Engineer: The surface this antibody Fv covers is a patch of strand, helix and loop on immunity protein 8 of a Sphingomonas polymorphic toxin system.

The target is: MQAELRSLFSSDVDDLRSHAPGEAFCVTLRALIGPSGLPGEESFDFEVCSPDWLAAEVERDVLVSGRFHLFMARFDYEAVERYVAKRVAQATGTDWAEVAAKLARWSRWEFED

The starting binder is: VH: EVQLQQSGAELVRPGALVKLSCKASGFTFTGFSMHWVKQRPEQGLELIGWIYPYNGQTIYDPKFQDKASITADTSSNTAYLQLSSLTSEDTAVYYCARLDANRLDYWGQGTTLTVSS VL: DIKMTQSPSSMSASLGESVTITCKASRDVIIYLSWYQQKPWKSPKTLIYYADDLDDGVPSRFSGSGSGQDYSLTISSLESDDTATYYCLQLRGTQWTFGSGTKLELK

The predicted pose of the binder on its target:
Amino acid sequence: MQAELRSLFSSDVDDLRSHAPGEAFCVTLRALIGPSGLPGEESFDFEVCSPDWLAAEVERDVLVSGRFHLFMARFDYEAVERYVAKRVAQATGTDWAEVAAKLARWSRWEFED
Amino acid sequence: EVQLQQSGAELVRPGALVKLSCKASGFTFTGFSMHWVKQRPEQGLELIGWIYPYNGQTIYDPKFQDKASITADTSSNTAYLQLSSLTSEDTAVYYCARLDANRLDYWGQGTTLTVSS
Amino acid sequence: DIKMTQSPSSMSASLGESVTITCKASRDVIIYLSWYQQKPWKSPKTLIYYADDLDDGVPSRFSGSGSGQDYSLTISSLESDDTATYYCLQLRGTQWTFGSGTKLELK
Repeated sequence: MQAELRSLFSSDVDDLRSHAPGEAFCVTLRALIGPSGLPGEESFDFEVCSPDWLAAEVERDVLVSGRFHLFMARFDYEAVERYVAKRVAQATGTDWAEVAAKLARWSRWEFED
Repeated sequence: EVQLQQSGAELVRPGALVKLSCKASGFTFTGFSMHWVKQRPEQGLELIGWIYPYNGQTIYDPKFQDKASITADTSSNTAYLQLSSLTSEDTAVYYCARLDANRLDYWGQGTTLTVSS
Repeated sequence: DIKMTQSPSSMSASLGESVTITCKASRDVIIYLSWYQQKPWKSPKTLIYYADDLDDGVPSRFSGSGSGQDYSLTISSLESDDTATYYCLQLRGTQWTFGSGTKLELK
């Protein structure tokens, strides 16, 4: 069984493909991901941030966890979608629970406890 | 080394039922979905459906839901395609193929089915 | 259900030329698309997966590109061994669809 990206969106940005933030950005994304070839999906959240945003965040908070973050110099939605689609499809396992646990290593799974 | 060995050619009459086999070796059979693909003479490839042998889950293309039945026997590492109510439209080569990493990476040699009155 | 429009249906080209085959999906398939080569009387062979990743043992003169609805396979510096029929396969959702095929012949 492998995972498949079904959709990728942000509650804060209506049009991700045209989104062109400045040098410091952090865009929260929700990925709907389900088993390849089967119906059903669950949510997995992460942030796409710039190094400049991270520098400011660390200055403010002293320490910032890297988990749930992807970093890129300039926001490029198509590059993000391609990377995420491949990373998601590489999550394989015997059943969905195993696949989702692998996805949870880098994204916030809605059922993670 | 991964191998998918399909059963031999079949010559059958209209209205009959046939069961084609695909024996897997060189990999963990329950770890991969097994797909069946139809190719008619002078036509392209059509996906029939697939099975995940770990739990027996199947998915069919709607065109084949009333035509095809896909099963797997994990004790013999064999997937099966059963075709019912055969017509001349079922004359084709049938392939089994393993899915891995978003591609059908290994294919059987194909089984020729001829439906002749 | 996602319809795949593959073009051209056939083409002739000379040794050393570059050729491009296209597949257009009726809906966004993200990058879940693979390319296959089938020679006469043989099973298909994977060339490309995830739209642009080259499968093991495939010569680097094959390349894939595209995202969303539009995908292409390019064969640079065509060789005689490239005479075959080429298919795309979209792998999004529950109904996976092959393109209709492109028959490539050498002049």

Analyst: On the target, that patch takes in the strand from Met1 to Arg6, nearby Arg17, the loop around Leu38, and a helix running from Glu81 toward the loop at Thr94. Numbering is sequential along each chain. Every structure and outcome here is computed, and none is measured.

Engineer: Is the mutant with heavy Y52H and heavy I59V a better binder than the starting sequence?

Analyst: No, it's predicted to be poorer. Heavy Tyr52 rests against target Met1 and hydrogen-bonds to the backbone of target Thr94, whereas histidine holds no steady contact. Heavy Ile59 lies against target Leu38, which the shorter valine only grazes. The backbone hydrogen bond from heavy Asn102 to target Gln2 also goes. Either edit could be responsible.

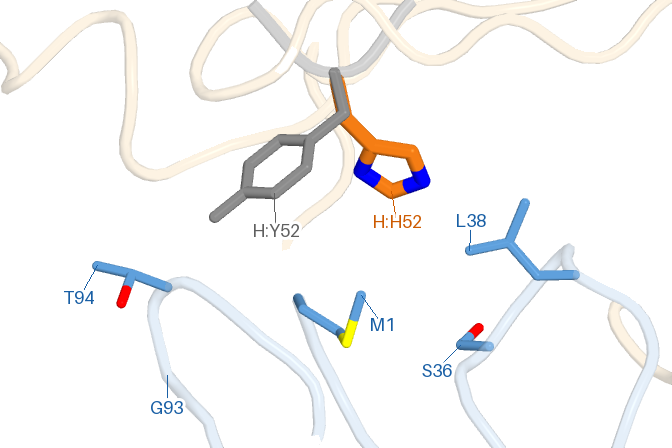
Heavy Y52H, with the old side chain in gray, the new one in orange, and target Met1, Ser36, Leu38, Gly93 and Thr94 in blue. Only one of the repeated predictions is pictured each time, with dashes for its possible hydrogen bonds; the text counts only contacts that most of the models share.

Engineer: What is the expected outcome of heavy Y52A with light D53N?

Analyst: Binding is likely much impaired relative to the parent sequence. Alanine loses the tyrosine's contacts, and heavy Tyr54 comes off target Thr94. Light Asp53's salt bridge to target Lys86 becomes a neutral hydrogen bond. Light Tyr50 gains a hydrogen bond to target Gln2, apparently too little to compensate.

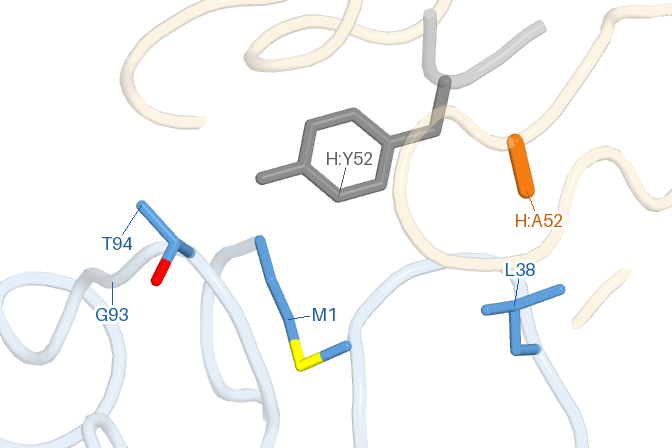
Heavy Y52A beside target Met1, Leu38, Gly93 and Thr94.

Engineer: If we introduce heavy Y52I alone, should we expect improvement?

Analyst: No, expect a decline. Isoleucine only brushes target Met1 and Leu38, and heavy Asn102 loses its bond to target Gln2. Hydrophobic bulk alone seems a poor substitute for tyrosine's long ring and hydroxyl.

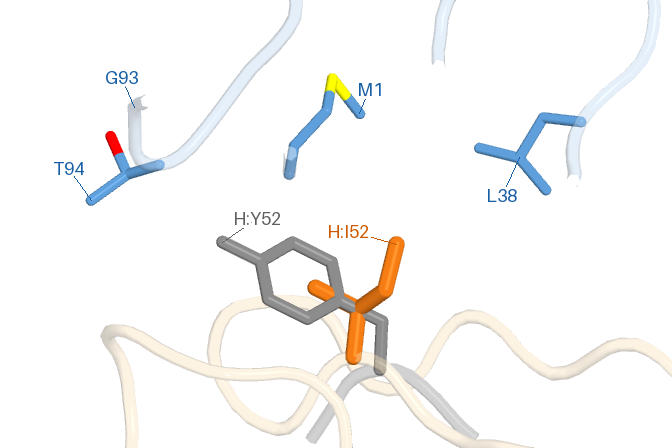
Heavy Y52I with target Met1, Leu38, Gly93 and Thr94.

Engineer: Were the binder to carry light D28E, how would it fare?

Analyst: Likely far worse than the parent sequence. Both acids form a salt bridge with target Arg17 and sit near the like charge of target Glu81. Heavy Asn102 loses its bond to target Gln2, but the contacts don't explain so large a drop.

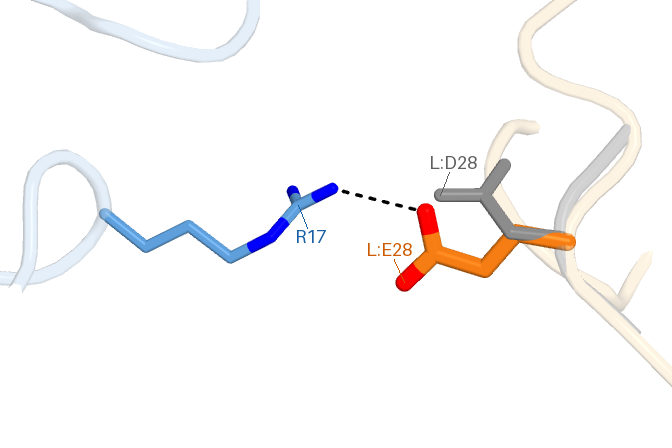
Light D28E next to target Arg17.

Engineer: Does heavy Q57Y make a better binder?

Analyst: No, a poorer one is predicted. Glutamine and tyrosine both lie against target Leu38, so the ring finds no new partner. Why it does worse isn't evident from the contacts.

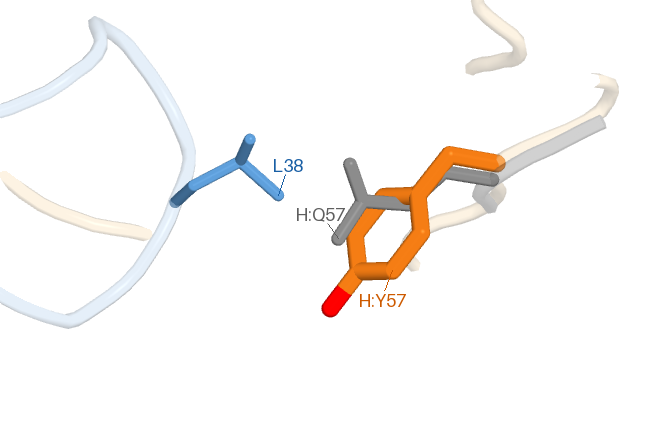
Heavy Q57Y beside target Leu38.

Engineer: What outcome is expected for heavy Y52S?

Analyst: Likely severely impaired binding. Serine makes no lasting contact with the target. It has a hydroxyl, but is presumably too short to reach the backbone of target Thr94 or cover target Met1. As a lone edit, it ties the loss to this position.

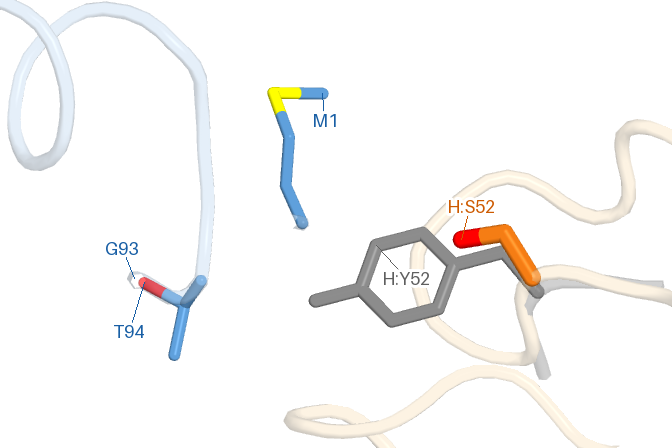
Heavy Y52S with target Met1, Gly93 and Thr94.

Engineer: Should we expect a gain from heavy Y52L together with light Y32K?

Analyst: No, expect a steep decline. The mutant can't be placed reliably on the target, so its contacts are unknown. In the parent sequence, light Tyr32 nestles against target Glu4, Leu5 and Ala85 and hydrogen-bonds to the backbones of the latter two. Removing a tyrosine from each chain plausibly costs two anchors, though their shares can't be separated.

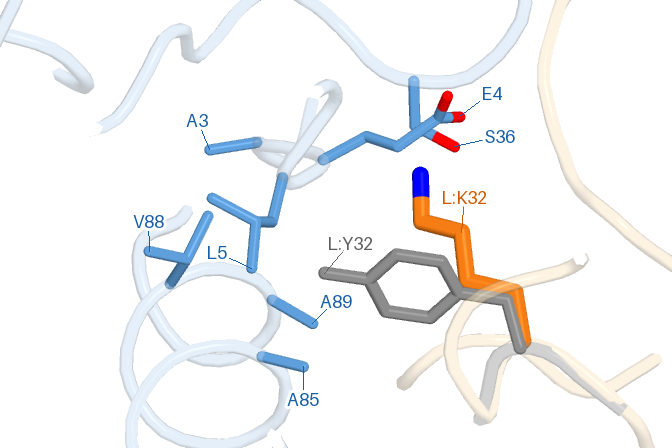
Light Y32K, laid onto the parent sequence's pose, among target Ala3, Glu4, Leu5, Ser36, Ala85, Val88 and Ala89.

Engineer: How would heavy Y54P fare?

Analyst: Likely much worse than the parent sequence. Heavy Tyr54 leans on target Thr94, and proline keeps no stable contact. Proline also restricts the backbone, which may distort this stretch of CDR-H2.

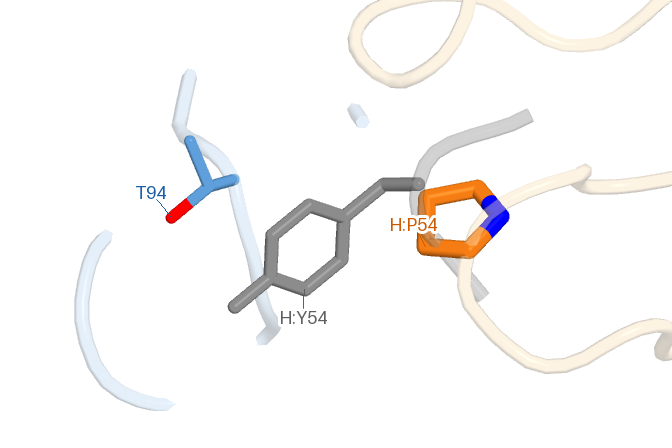
Heavy Y54P near target Thr94.

Engineer: Is the light W96N mutant a better binder?

Analyst: No, it's predicted to be far poorer. Light Trp96 sits against target Gly37, where the absence of a side chain lets a broad ring approach the backbone. Asparagine loses that contact. Heavy Ile59 also leaves target Leu38, and heavy Asn102 loses its bond to target Gln2, so the tryptophan may help position the heavy chain too.

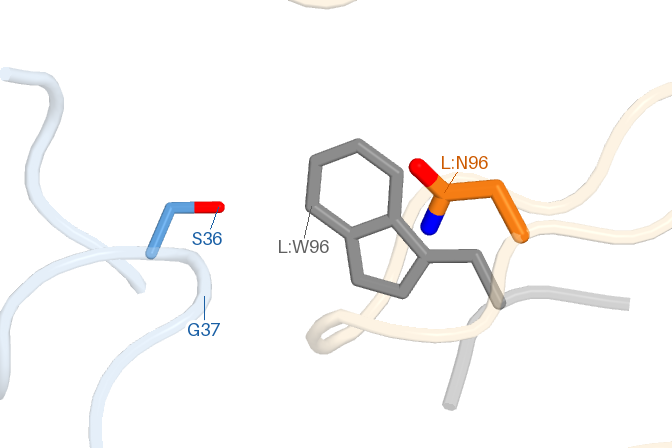
Light W96N with target Ser36 and Gly37.

Engineer: What is the expected outcome of heavy N102Y?

Analyst: Binding is likely improved, and this mutant becomes the parent sequence. Heavy Asn102, in CDR-H3, offers only a backbone hydrogen bond to target Gln2. Tyrosine fits against target Gln2, Glu4, Ser36 and Ala89, and hydrogen-bonds to target Ser36 and the backbone of target Ala3. The gain probably comes from a ring that fills the space where strand, loop and helix meet, with polar partners for its hydroxyl.

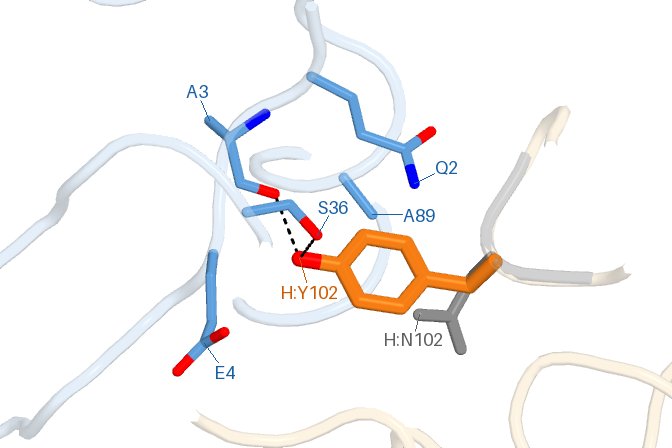
Heavy N102Y among target Gln2, Ala3, Glu4, Ser36 and Ala89.

Engineer: If we add heavy Y54K to that, should the binder improve?

Analyst: No, expect a large decline. Lysine still lies against target Thr94, so the contacts leave this unexplained. A flexible, charged chain may simply cover that spot less well than a flat ring.

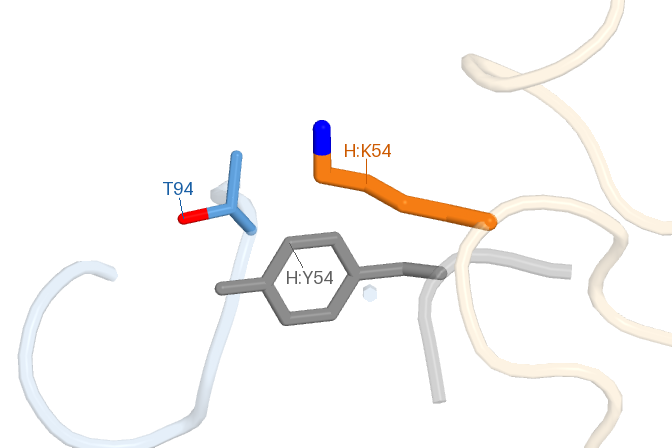
Heavy Y54K beside target Thr94.

Engineer: How would the binder fare with light D52Q and light T94Q?

Analyst: Likely better, and both edits join the parent sequence. Light Asp52 has salt bridges to target Arg82 and Lys86, while its replacement only skims that arginine. Light Gln94 covers target Gly37, Leu38 and Pro39, as the threonine does. Some packing is lost too: heavy Tyr102 with target Glu4, and light Ile30 and Tyr32 with target Leu5. These contacts don't account for the gain, and neither edit can take the credit alone.

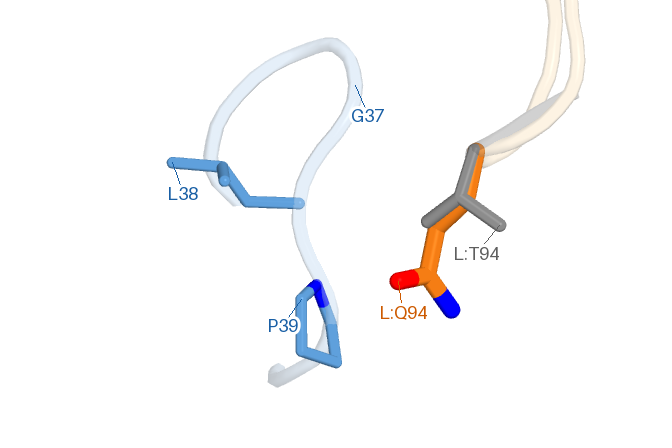
Light T94Q alongside target Gly37, Leu38 and Pro39.

Engineer: Do heavy Y52T and light D53W make a better binder?

Analyst: No, the prediction is a much poorer one. No trustworthy bound arrangement emerges, so I can't describe new contacts. The edits remove the tyrosine that engages target Met1 and Thr94 and the aspartate that pairs with target Lys86. Either loss could matter.

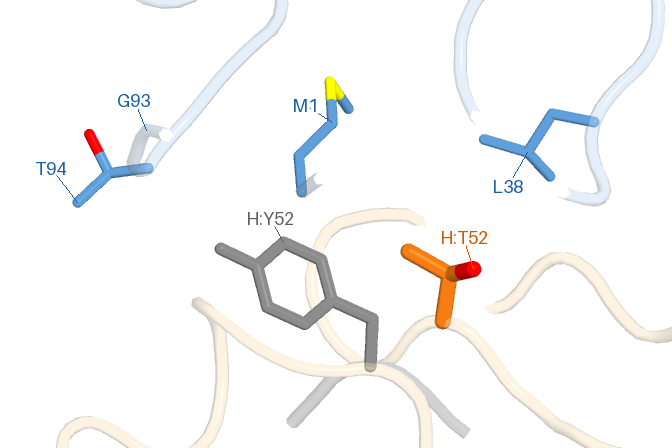
Heavy Y52T with target Met1, Leu38, Gly93 and Thr94.

Engineer: What is expected of heavy Y54K combined with light Q94S?

Analyst: Binding is likely greatly impaired. Lysine stays against target Thr94, but heavy Tyr52 loses both its packing and its hydrogen bond there. The small serine keeps target Gly37 while giving up Leu38 and Pro39, and heavy Tyr102 no longer presses on target Ser36. Light Tyr50, Gln52 and Asp53 pick up contacts with target Arg82, evidently without making up the difference.

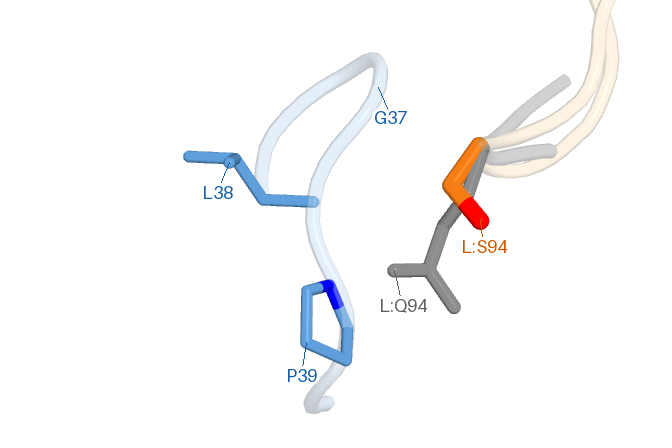
Light Q94S beside target Gly37, Leu38 and Pro39.

Engineer: Should we expect improvement from heavy Y54K alone on the present parent sequence?

Analyst: No, expect a decline. Lysine hardly reaches target Thr94, and heavy Tyr52 again loses its hold on that residue, suggesting that the two tyrosines support each other. The drop is milder than with light Q94S included, so the serine probably carries a cost of its own.

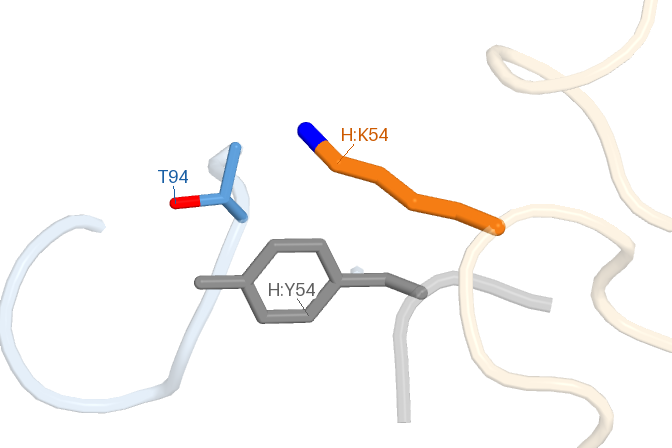
Heavy Y54K near target Thr94.

Engineer: Were the binder to carry heavy A101F, how would it fare?

Analyst: Likely on par with the parent sequence, so the edit isn't kept. Heavy Ala101 only grazes target Gln2. Phenylalanine bonds to that residue through its backbone and rests on target Gln90, while heavy Leu99 also meets target Gln2. The extra contacts bring no clear predicted benefit.

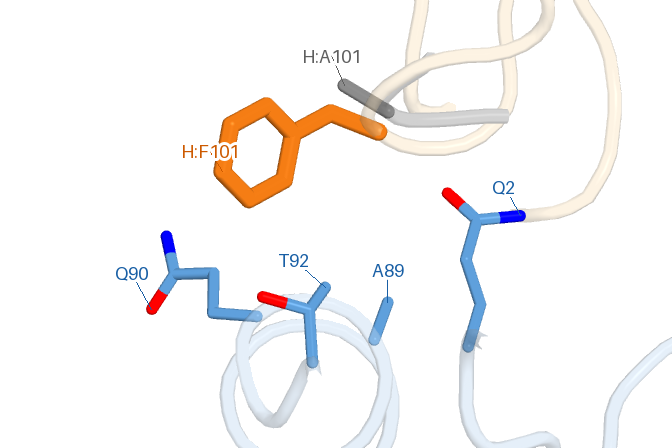
Heavy A101F with target Gln2, Ala89, Gln90 and Thr92.

Engineer: Which design comes out best overall?

Analyst: The one carrying heavy N102Y, light D52Q and light T94Q. It is predicted to bind far better than the start, with a confidently modelled interface.

Its sequence is: VH: EVQLQQSGAELVRPGALVKLSCKASGFTFTGFSMHWVKQRPEQGLELIGWIYPYNGQTIYDPKFQDKASITADTSSNTAYLQLSSLTSEDTAVYYCARLDAYRLDYWGQGTTLTVSS VL: DIKMTQSPSSMSASLGESVTITCKASRDVIIYLSWYQQKPWKSPKTLIYYAQDLDDGVPSRFSGSGSGQDYSLTISSLESDDTATYYCLQLRGQQWTFGSGTKLELK

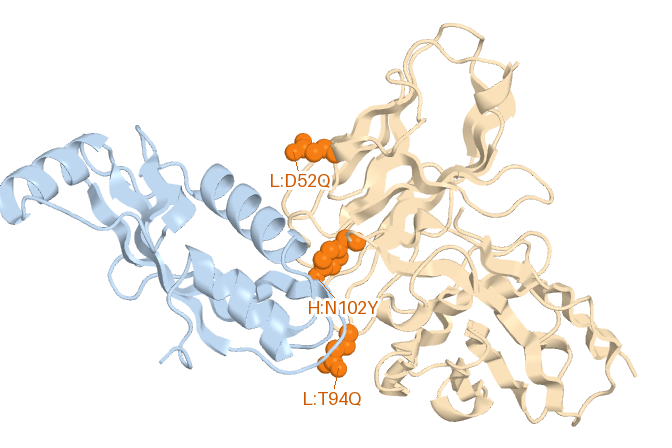
The whole final complex, with the target in pale blue, the binder in pale orange, and the side chains changed by heavy N102Y, light D52Q and light T94Q as orange spheres.

Engineer: So what does this target want from a binder?

Analyst: The predictions favor aromatic side chains that cover its surface and, in places, hydrogen-bond to its backbone. Heavy Tyr102 spans the target's strand, Ser36 and Ala89. Heavy Tyr52 and Tyr54 hold target Thr94, and light Trp96 covers target Gly37. Light Tyr32 bonds to the target's strand, though it is never edited alone.

Among polar residues, they favor the short acid light Asp28 opposite target Arg17, and glutamines at light 52 and 94, taken as a pair. Light Asp53 keeps its salt bridge to target Lys86, although its separate value is unknown.

They argue against small or aliphatic residues at heavy 52, proline or lysine at heavy 54, asparagine at light 96, glutamate at light 28 and probably serine at light 94. Nor do they reward rings everywhere: tyrosine at heavy 57 is expected to weaken binding, and phenylalanine at heavy 101 to change little. The added ring they do favor finds both a surface to lie against and partners for its hydroxyl.